The target was a DUF5655 domain-containing protein from Pseudomonadota, or possibly one domain of it. Its site was a largely helical surface where exposed aromatic side chains lay among charged ones.

Target sequence: MSSAYAEKEREFVANLAEDTGRDLAGWMTAIAQSGHTERNDIIDWLRLQGFQFAWASWLERIHHNGGRLIYAGDLHAVQTDEPPPRAPKLRPPIQPPAKTSATDIQSLLREAKGLRPLAEHILREVGRAVPATVFATSGQLVTMSAPQPYAALHPSPRKLRLYANFGTAGGNRSKPAEAINKSAPPFAEMLVLDDARSIDEDFYRLIRAAAAR

Starting minibinder, 67 residues: DRDDYYDDLYRRWQRLRDYDVDDDFAELMAEFFEFFAQGFFRDDDVDYAYRYLSRRFSRYERRFFGR

Computed backbone of the complex, before any changes:
């Protein structure tokens, strides 16, 4: 039971030098040399070093624990029946520039205003579901190809429309595609997305189905 | 619990989404949504992450709503 968290922590630490340029001891030293002592300031500083929030938080917790591992360490080998909430595969702790970091893509994502974080999350999760995806822009759309075009996102402030052909996989979740400024939609169906919890295993299934068509 | 923390931050985010939030806040929220949706925490770690993010939300809420 506790070995799932311990395994993830060991993998994080084992890959830290390759992924970030410093091993755990190097990061403990770097945090100490930063001059930050408040826990939240350390997390902020680690994010400035390039860590995604989840990894910055985990690394800060190890620092708070005197440099000792939380789950794989003897002093914190807490017996808990809590399973990890997801598969053991880890994301890189510092992401390379996102496939969606191009200026034209970012300009379109800004059209979503307050939904921009959800739009970025959707694109990252599409890339996770279909790793061969190439992101580009076409008019008001962020397009997804692997290698054929299979989906497109229309970002807007009130809702995000993900166009694709889901076929029978779409079931009750997909809707007929809406036109975009009187232009024909790029695909026959769409998902309307406004909550990050909608990006679940069913979403991965739908995206893979669209890419396979 | 974890769903309660997500619901609170989601409602607070919905209130902010009609304002211009800076790129740092937008990126933090995207990472937060990804993190919570995929989950790497035991419940006690989730509470810590919530307190961190709640501080950031409060700063923006004071700026836009005068709280």
């Amino acid at each position: 039971m506790s070995s799932a968290y311990a395994e993830k922590e060991r993998e994080f630490v084992a890959n830290l030098a390759e992924d970030t340029g410093r091993d755990l001891a190097g990061w403990m030293t770097a945090i100490a040399q930063s001059g930050h002592t408040e826990r939240n300031d350390i997390i902020d500083w680690l994010r400035l070093q390039g860590f995604q929030f989840a990894w910055a938080s985990w690394l800060e917790r190890i620092h708070h624990n005197g440099g000792r591992l939380i789950y794989a360490g003897d002093l914190h080998a807490v017996q808990t029946d809590e399973p990890p909430p997801r598969a053991p595969k880890l994301r890189p702790p510092i992401q390379p520039p996102a496939k969606t970091s191009a200026t034209d893509i970012q300009s379109l994502l800004r059209e979503a205003k307050g939904l921009r974080p959800l739009a970025e999350h959707i694109l990252r999760e599409v890339g996770r579901a279909v790793p061969a995806t190439v992101f580009a822009t076409s008019g008001q759309l962020v397009t997804m190809s692997a290698p054929q075009p299979y989906a497109a996102l229309h970002p807007s402030p009130r809702k995000l429309r993900l166009y694709a052909n889901f076929g029978t996989a779409g079931g009750n979740r997909s809707k007929p595609a809406e036109a975009i400024n009187k232009s024909a939609p790029p695909f026959a169906e769409m998902l309307v997305l406004d909550d990050a919890r909608s990006i679940d295993e069913d979403f991965y299934r739908l995206i893979r189905a669209a890419a396979a068509r | 619990d974890r769903d309660d923390y997500y619901d609170d931050l989601y409602r607070r985010w919905q209130r902010l989404r009609d304002y211009d939030v800076d790129d740092d806040f937008a990126e933090l929220m995207a990472e937060f949504f990804e993190f919570f949706a995929q989950g790497f925490f035991r419940d006690d770690d989730v509470d810590y992450a919530y307190r961190y993010l709640s501080r950031r939300f409060s700063r923006y809420e004071r700026r836009f709503f005068g709280r």

The binder's second and third helices and their connecting loop met the target around Tyr5, Asp44, Phe53 and Arg61, while its first and second helices reached a patch around target Pro117 and Ala196. All structures and outcomes here were computed, and none was tested experimentally. Each mutant of the binder was compared with the baseline, the best design up to that point.

## Arg42Asp/Asp45Gln

Predicted affinity increased with Arg42Asp/Asp45Gln, which became the baseline. In the loop, Arg42 had rested against target Tyr5 and Tyr71; Asp42 hydrogen-bonded to both, reaching Tyr5 through its backbone. On helix 3, Gln45 still touched target Arg61 but gave up the salt bridge. Removing a positive charge near that arginine may have helped, though neither mutation was tested alone.

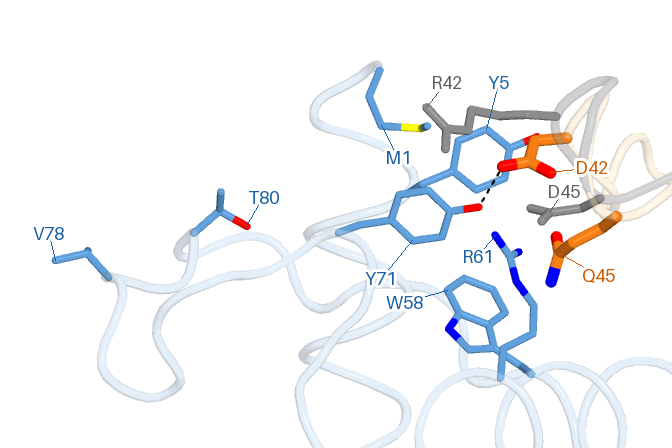
Arg42Asp/Asp45Gln, with old side chains in gray, new ones in orange, and target residues including Tyr5, Arg61 and Tyr71 in blue. Dashes in these pictures mark polar contacts in a single prediction; the text follows the consensus of the predictions, so the two can differ.

## Asp23Ser/Ala26Arg

Asp23Ser/Ala26Arg, on helix 2, was predicted to be neutral and was not kept. Asp23's salt bridge to target Arg116 disappeared, as did Ala26's contacts with target Arg116 and Pro117. The binder shifted and helix 1 lost contacts too, suggesting that this patch contributed little.

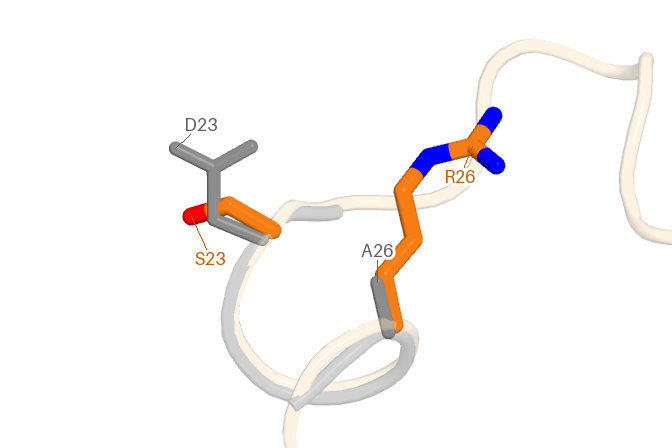
Asp23Ser/Ala26Arg, with the old binder overlaid on the new pose and no target residue near enough to show.

## Ala37Asp/Tyr48Ile

The Ala37Asp/Tyr48Ile mutant was expected to be a stronger binder and was carried forward. Position 37, on helix 2, had no steady target contact before or after. On helix 3, Tyr48 had touched target Arg39 and Ile43 and hydrogen-bonded to Asn40. Ile48 instead leaned on target Arg61, to which binder Gln45 gained a hydrogen bond. A better fit there may have outweighed binder Glu31's lost bonds to target Arg47 and Phe53.

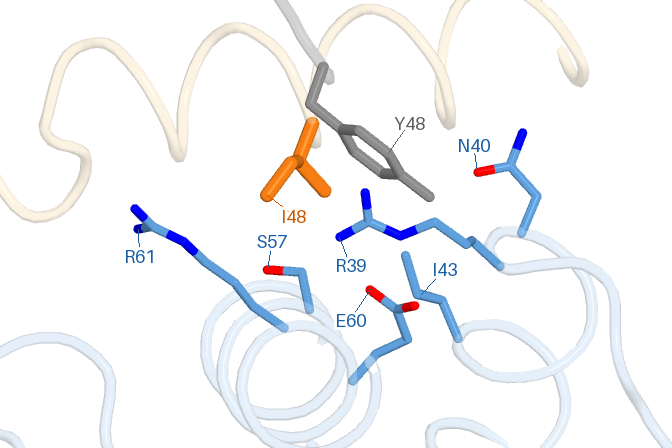
Tyr48Ile among target Arg39, Asn40, Ile43 and Arg61.

## Ala26Ser

Ala26Ser left computed binding about level, so the baseline stood. The pose moved, but neither small side chain held a lasting contact with the target.

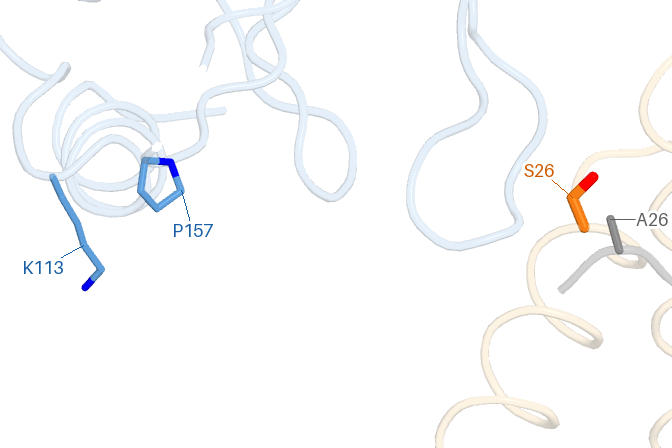
Ala26Ser with target Lys113 and Pro157.

## Ala26Asn/Phe33Tyr

Computed binding went down with Ala26Asn/Phe33Tyr, and this helix 2 pair was dropped. Neither position had been steadily engaged. Now Asn26 grazed the target, and Tyr33 settled against target Pro117, Leu118, His121 and Ala196. The binder shifted, pulling its Phe41 off target Phe53 and loosening its Asp42 from target Tyr5, so the new contacts may have come at the loop's expense.

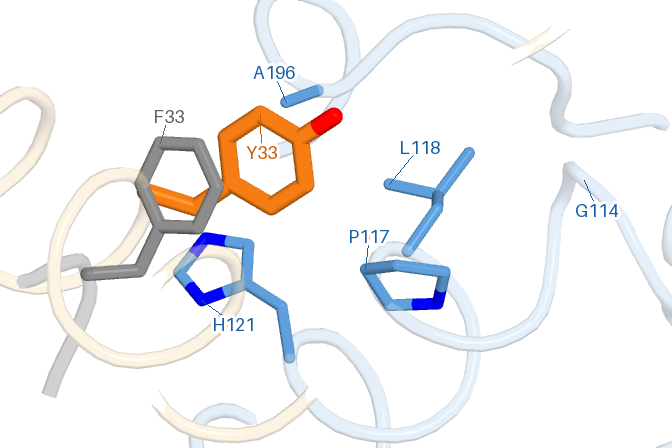
Phe33Tyr beside target Pro117, Leu118, His121 and Ala196.

## Tyr52Ala

Tyr52Ala was predicted to be strongly deleterious and was discarded. This helix 3 tyrosine had nestled among target Asn40, Ile43, Asp44 and Phe53, hydrogen-bonding to Asp44. The mutant could not be placed reliably, probably because alanine offers neither a ring to cover that surface nor a hydroxyl.

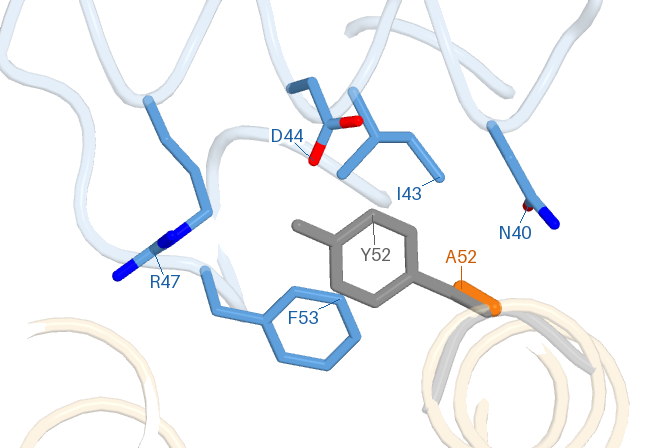
Tyr52Ala overlaid on the earlier pose, with target Asn40, Ile43, Asp44 and Phe53.

## Asp42Arg/Ile48Phe

With Asp42Arg/Ile48Phe, predicted affinity decreased, and the baseline was retained. Arg42 still touched target Tyr5 and Tyr71 but lacked aspartate's hydrogen bonds and its salt bridge to target Arg61. Phe48 left Arg61 for target Arg39 and Ile43, much as tyrosine had sat, and binder Gln45 lost its hydrogen bond. A looser hold on Arg61 was a plausible cause.

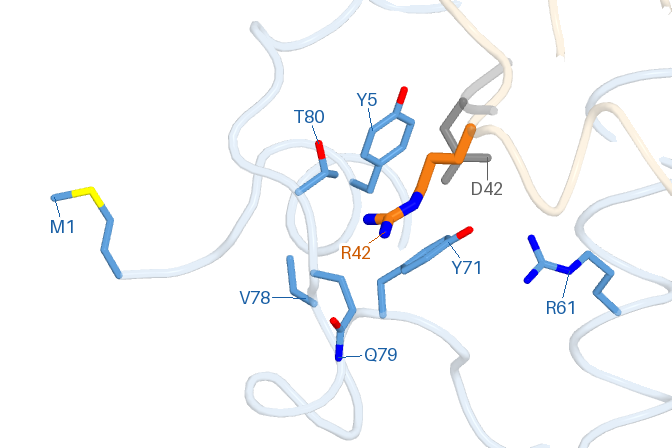
Asp42Arg near target Tyr5, Arg61 and Tyr71.

## Phe41Thr/Gln45Tyr

Phe41Thr/Gln45Tyr was expected to be a much weaker binder and was set aside. In the loop, Phe41 had covered target Phe53 and Ala54, whereas Thr41 found no steady partner. Tyr45 took over that surface in a shifted pose, giving up glutamine's hydrogen bond to target Arg61. The relocated ring apparently could not make up for the losses.

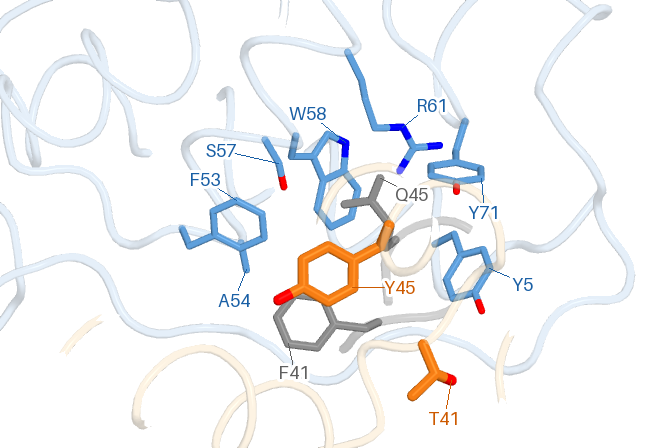
Phe41Thr/Gln45Tyr with target Phe53, Ala54 and Arg61.

## Asp22Asn

Asp22Asn made little difference to predicted affinity and was not adopted. Neither residue, in the loop before helix 2, steadily engaged the target, so the charge seemed dispensable even though the pose changed.

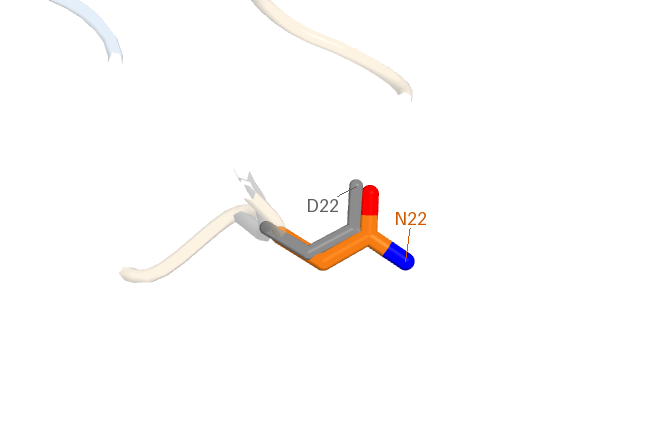
Asp22Asn, with the old binder superposed on the new pose and no target residue within drawing range.

## Phe41Val

Phe41Val was predicted to be deleterious, so phenylalanine stayed. Val41 made a backbone hydrogen bond to target Tyr5 but lost the ring's contacts with target Phe53 and Ala54. Like threonine, valine is short and branched, and it probably could not reach this nonpolar surface.

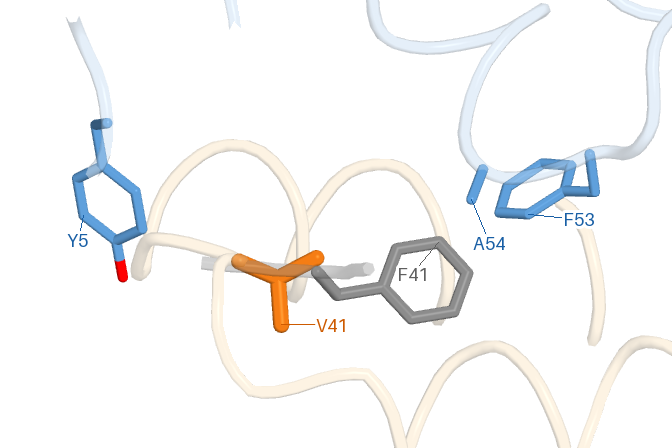
Phe41Val beside target Tyr5, Phe53 and Ala54.

## Glu31Ile/Phe40Val

Computed binding fell sharply for Glu31Ile/Phe40Val, which was rejected. Glu31, on helix 2, had only brushed target Gln52 and Phe53, while Phe40, in the loop, had lain against target Lys8, Ala54, Trp55 and Trp58. No dependable pose emerged to show which mutation mattered more.

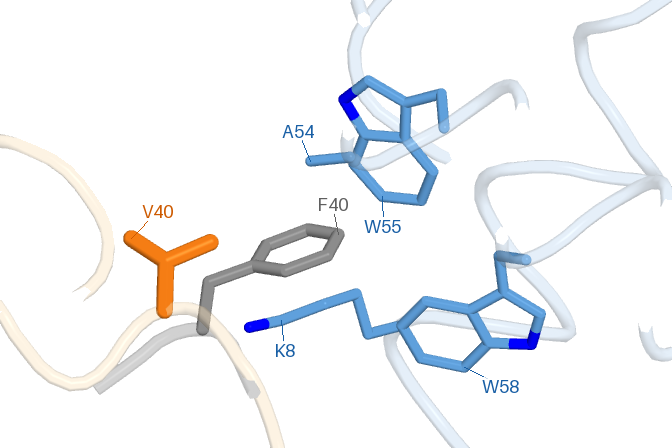
Phe40Val placed on the earlier pose, with target Lys8, Ala54, Trp55 and Trp58.

## Phe40Met/Gln45Asp

Phe40Met/Gln45Asp greatly decreased predicted affinity and was not kept. Met40 retained contact with target Lys8 and Trp55 but not Ala54 or Trp58. Asp45 exchanged a hydrogen bond to target Arg61 for a salt bridge, and the binder moved. These modest contact changes did not explain so large a drop.

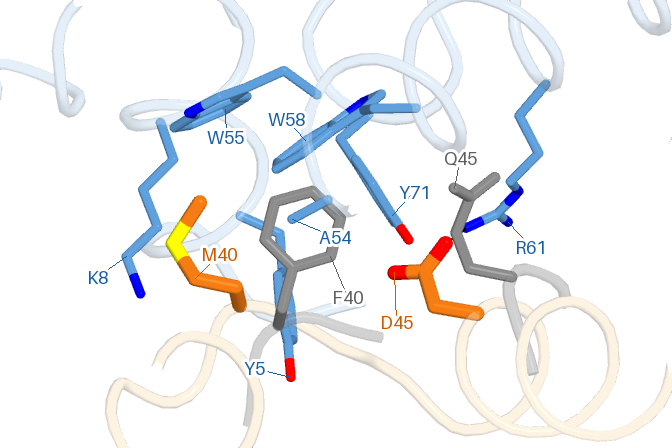
Phe40Met/Gln45Asp with target Lys8, Trp55, Trp58 and Arg61.

## Leu28Phe/Arg51Gln

The Leu28Phe/Arg51Gln mutant was expected to bind far more weakly, leaving the baseline in place. On helix 2, Phe28 met target Arg47 and Phe53 as leucine had, and position 51, on helix 3, still only skimmed target Asn40. Target Arg47 lost its salt bridge to binder Asp24 and hydrogen-bonded to binder Tyr52. The bulkier ring may have forced the accompanying shift, but its effect was not isolated.

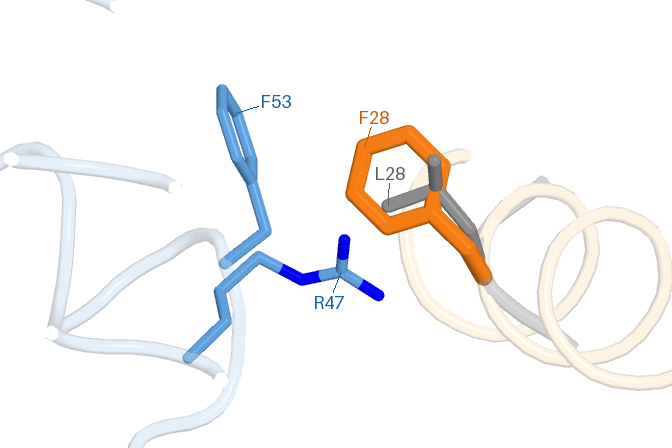
Leu28Phe with target Arg47 and Phe53, the old binder overlaid on the new pose.

## Ala26Gln

Ala26Gln was predicted to be neutral, and alanine was retained. Despite its longer reach and an altered pose, glutamine found no stable partner on the target.

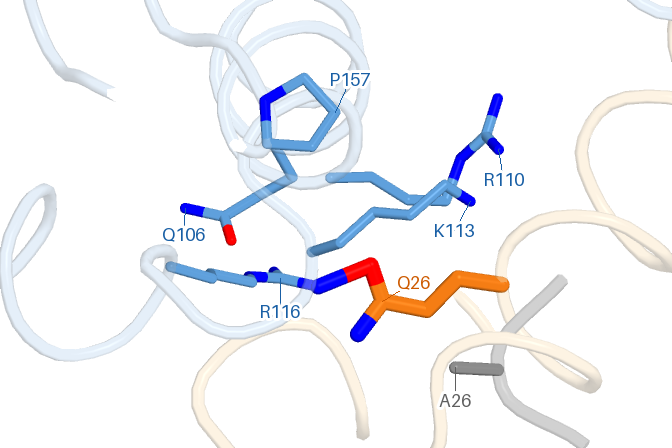
Ala26Gln with target Arg110, Lys113 and Arg116.

## Phe40Glu

Computed binding went up with Phe40Glu, making it the new baseline. Glu40 traded the ring's contacts with target Lys8, Ala54, Trp55 and Trp58 for a salt bridge and a backbone hydrogen bond to Lys8. As the binder resettled, its Glu31 hydrogen-bonded to the backbone of target Ala54, and its Tyr52 to target Arg47. Pairing with the lysine's charge, which valine and methionine could not do, seemed worth more than covering the tryptophans.

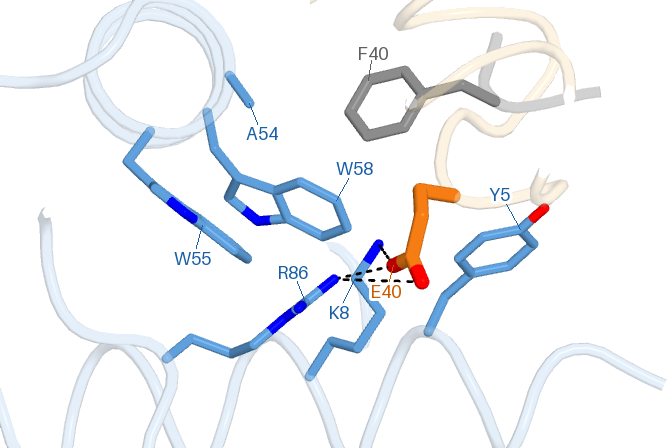
Phe40Glu beside target Lys8, Ala54, Trp55 and Trp58.

## Ala30Leu/Asp37Tyr

Predicted affinity decreased with Ala30Leu/Asp37Tyr, and the pair was dropped. Neither helix 2 position had held a steady target contact, and Tyr37 gained none. Leu30 reached target Glu120, His121 and Arg124, but the shifted binder lost contacts with target Tyr5, Phe53 and Ala54. Again, gains near target His121 appeared to cost more valuable interactions.

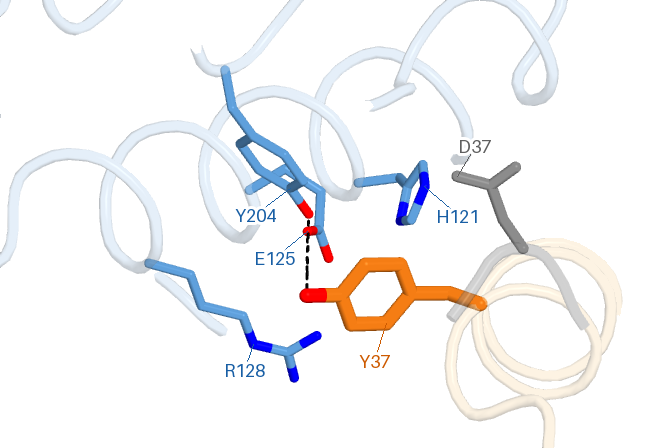
Asp37Tyr with target His121, Glu125, Arg128 and Tyr204, the old binder superposed on the new pose.

## Asp22Trp/Glu27Trp

Asp22Trp/Glu27Trp was predicted to be highly deleterious and was discarded. Neither Asp22 in its loop nor Glu27 on helix 2 had steadily touched the target, so lost contacts did not explain the result. The mutant's placement was uncertain; added bulk or lost negative charge may have been responsible.

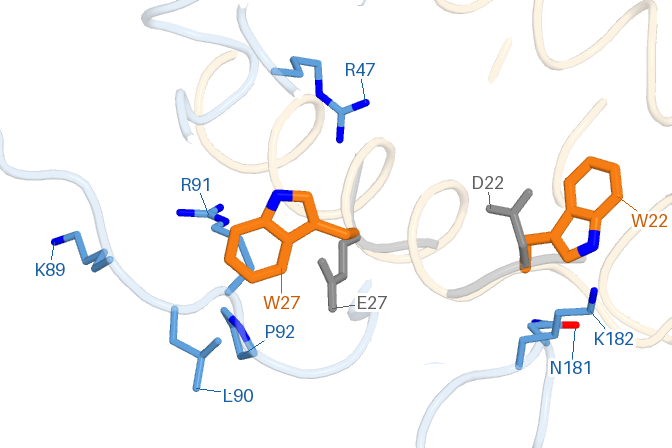
Asp22Trp/Glu27Trp laid over the earlier pose, with target Arg47, Lys89, Arg91 and Lys182.

## What the predictions favored

The best design combined Ala37Asp/Phe40Glu/Arg42Asp/Asp45Gln/Tyr48Ile and was expected to be a far stronger binder than the starting one.

Final sequence: DRDDYYDDLYRRWQRLRDYDVDDDFAELMAEFFEFFDQGEFDDDQVDIAYRYLSRRFSRYERRFFGR

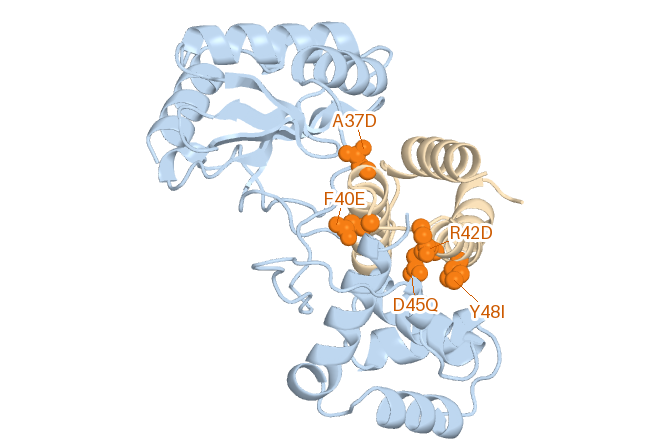
The final complex, with the target in pale blue, the binder in pale orange and side chains that differ from the start as orange spheres.

The predictions favored a nonpolar center over target Phe53 and Ala54, formed by binder Leu28, Phe35, Phe41, Ala49 and Tyr52. Single mutations supported a large ring at position 41 and especially at 52, where tyrosine also hydrogen-bonded to target Asp44 and Arg47.

Around that center, they favored complementary charges. Binder Glu40 paired with target Lys8, binder Asp24 with target Arg47, and binder Arg55 with target Asp41 and Asp44. Target Arg61 was best served by acids at binder positions 42 and 44, a hydrogen-bonding glutamine at 45 and isoleucine at 48, although none of these was tested singly. Binder Glu31 added hydrogen bonds to the target backbone.

The predictions argued against shrinking the binder's Phe41 or Tyr52 and, less certainly because the mutations were paired, against arginine at 42 or aromatic bulk at 22, 27, 28, 45 and 48. They also disfavored reaching toward target Pro117 and His121 at the cost of contacts around target Tyr5 and Phe53.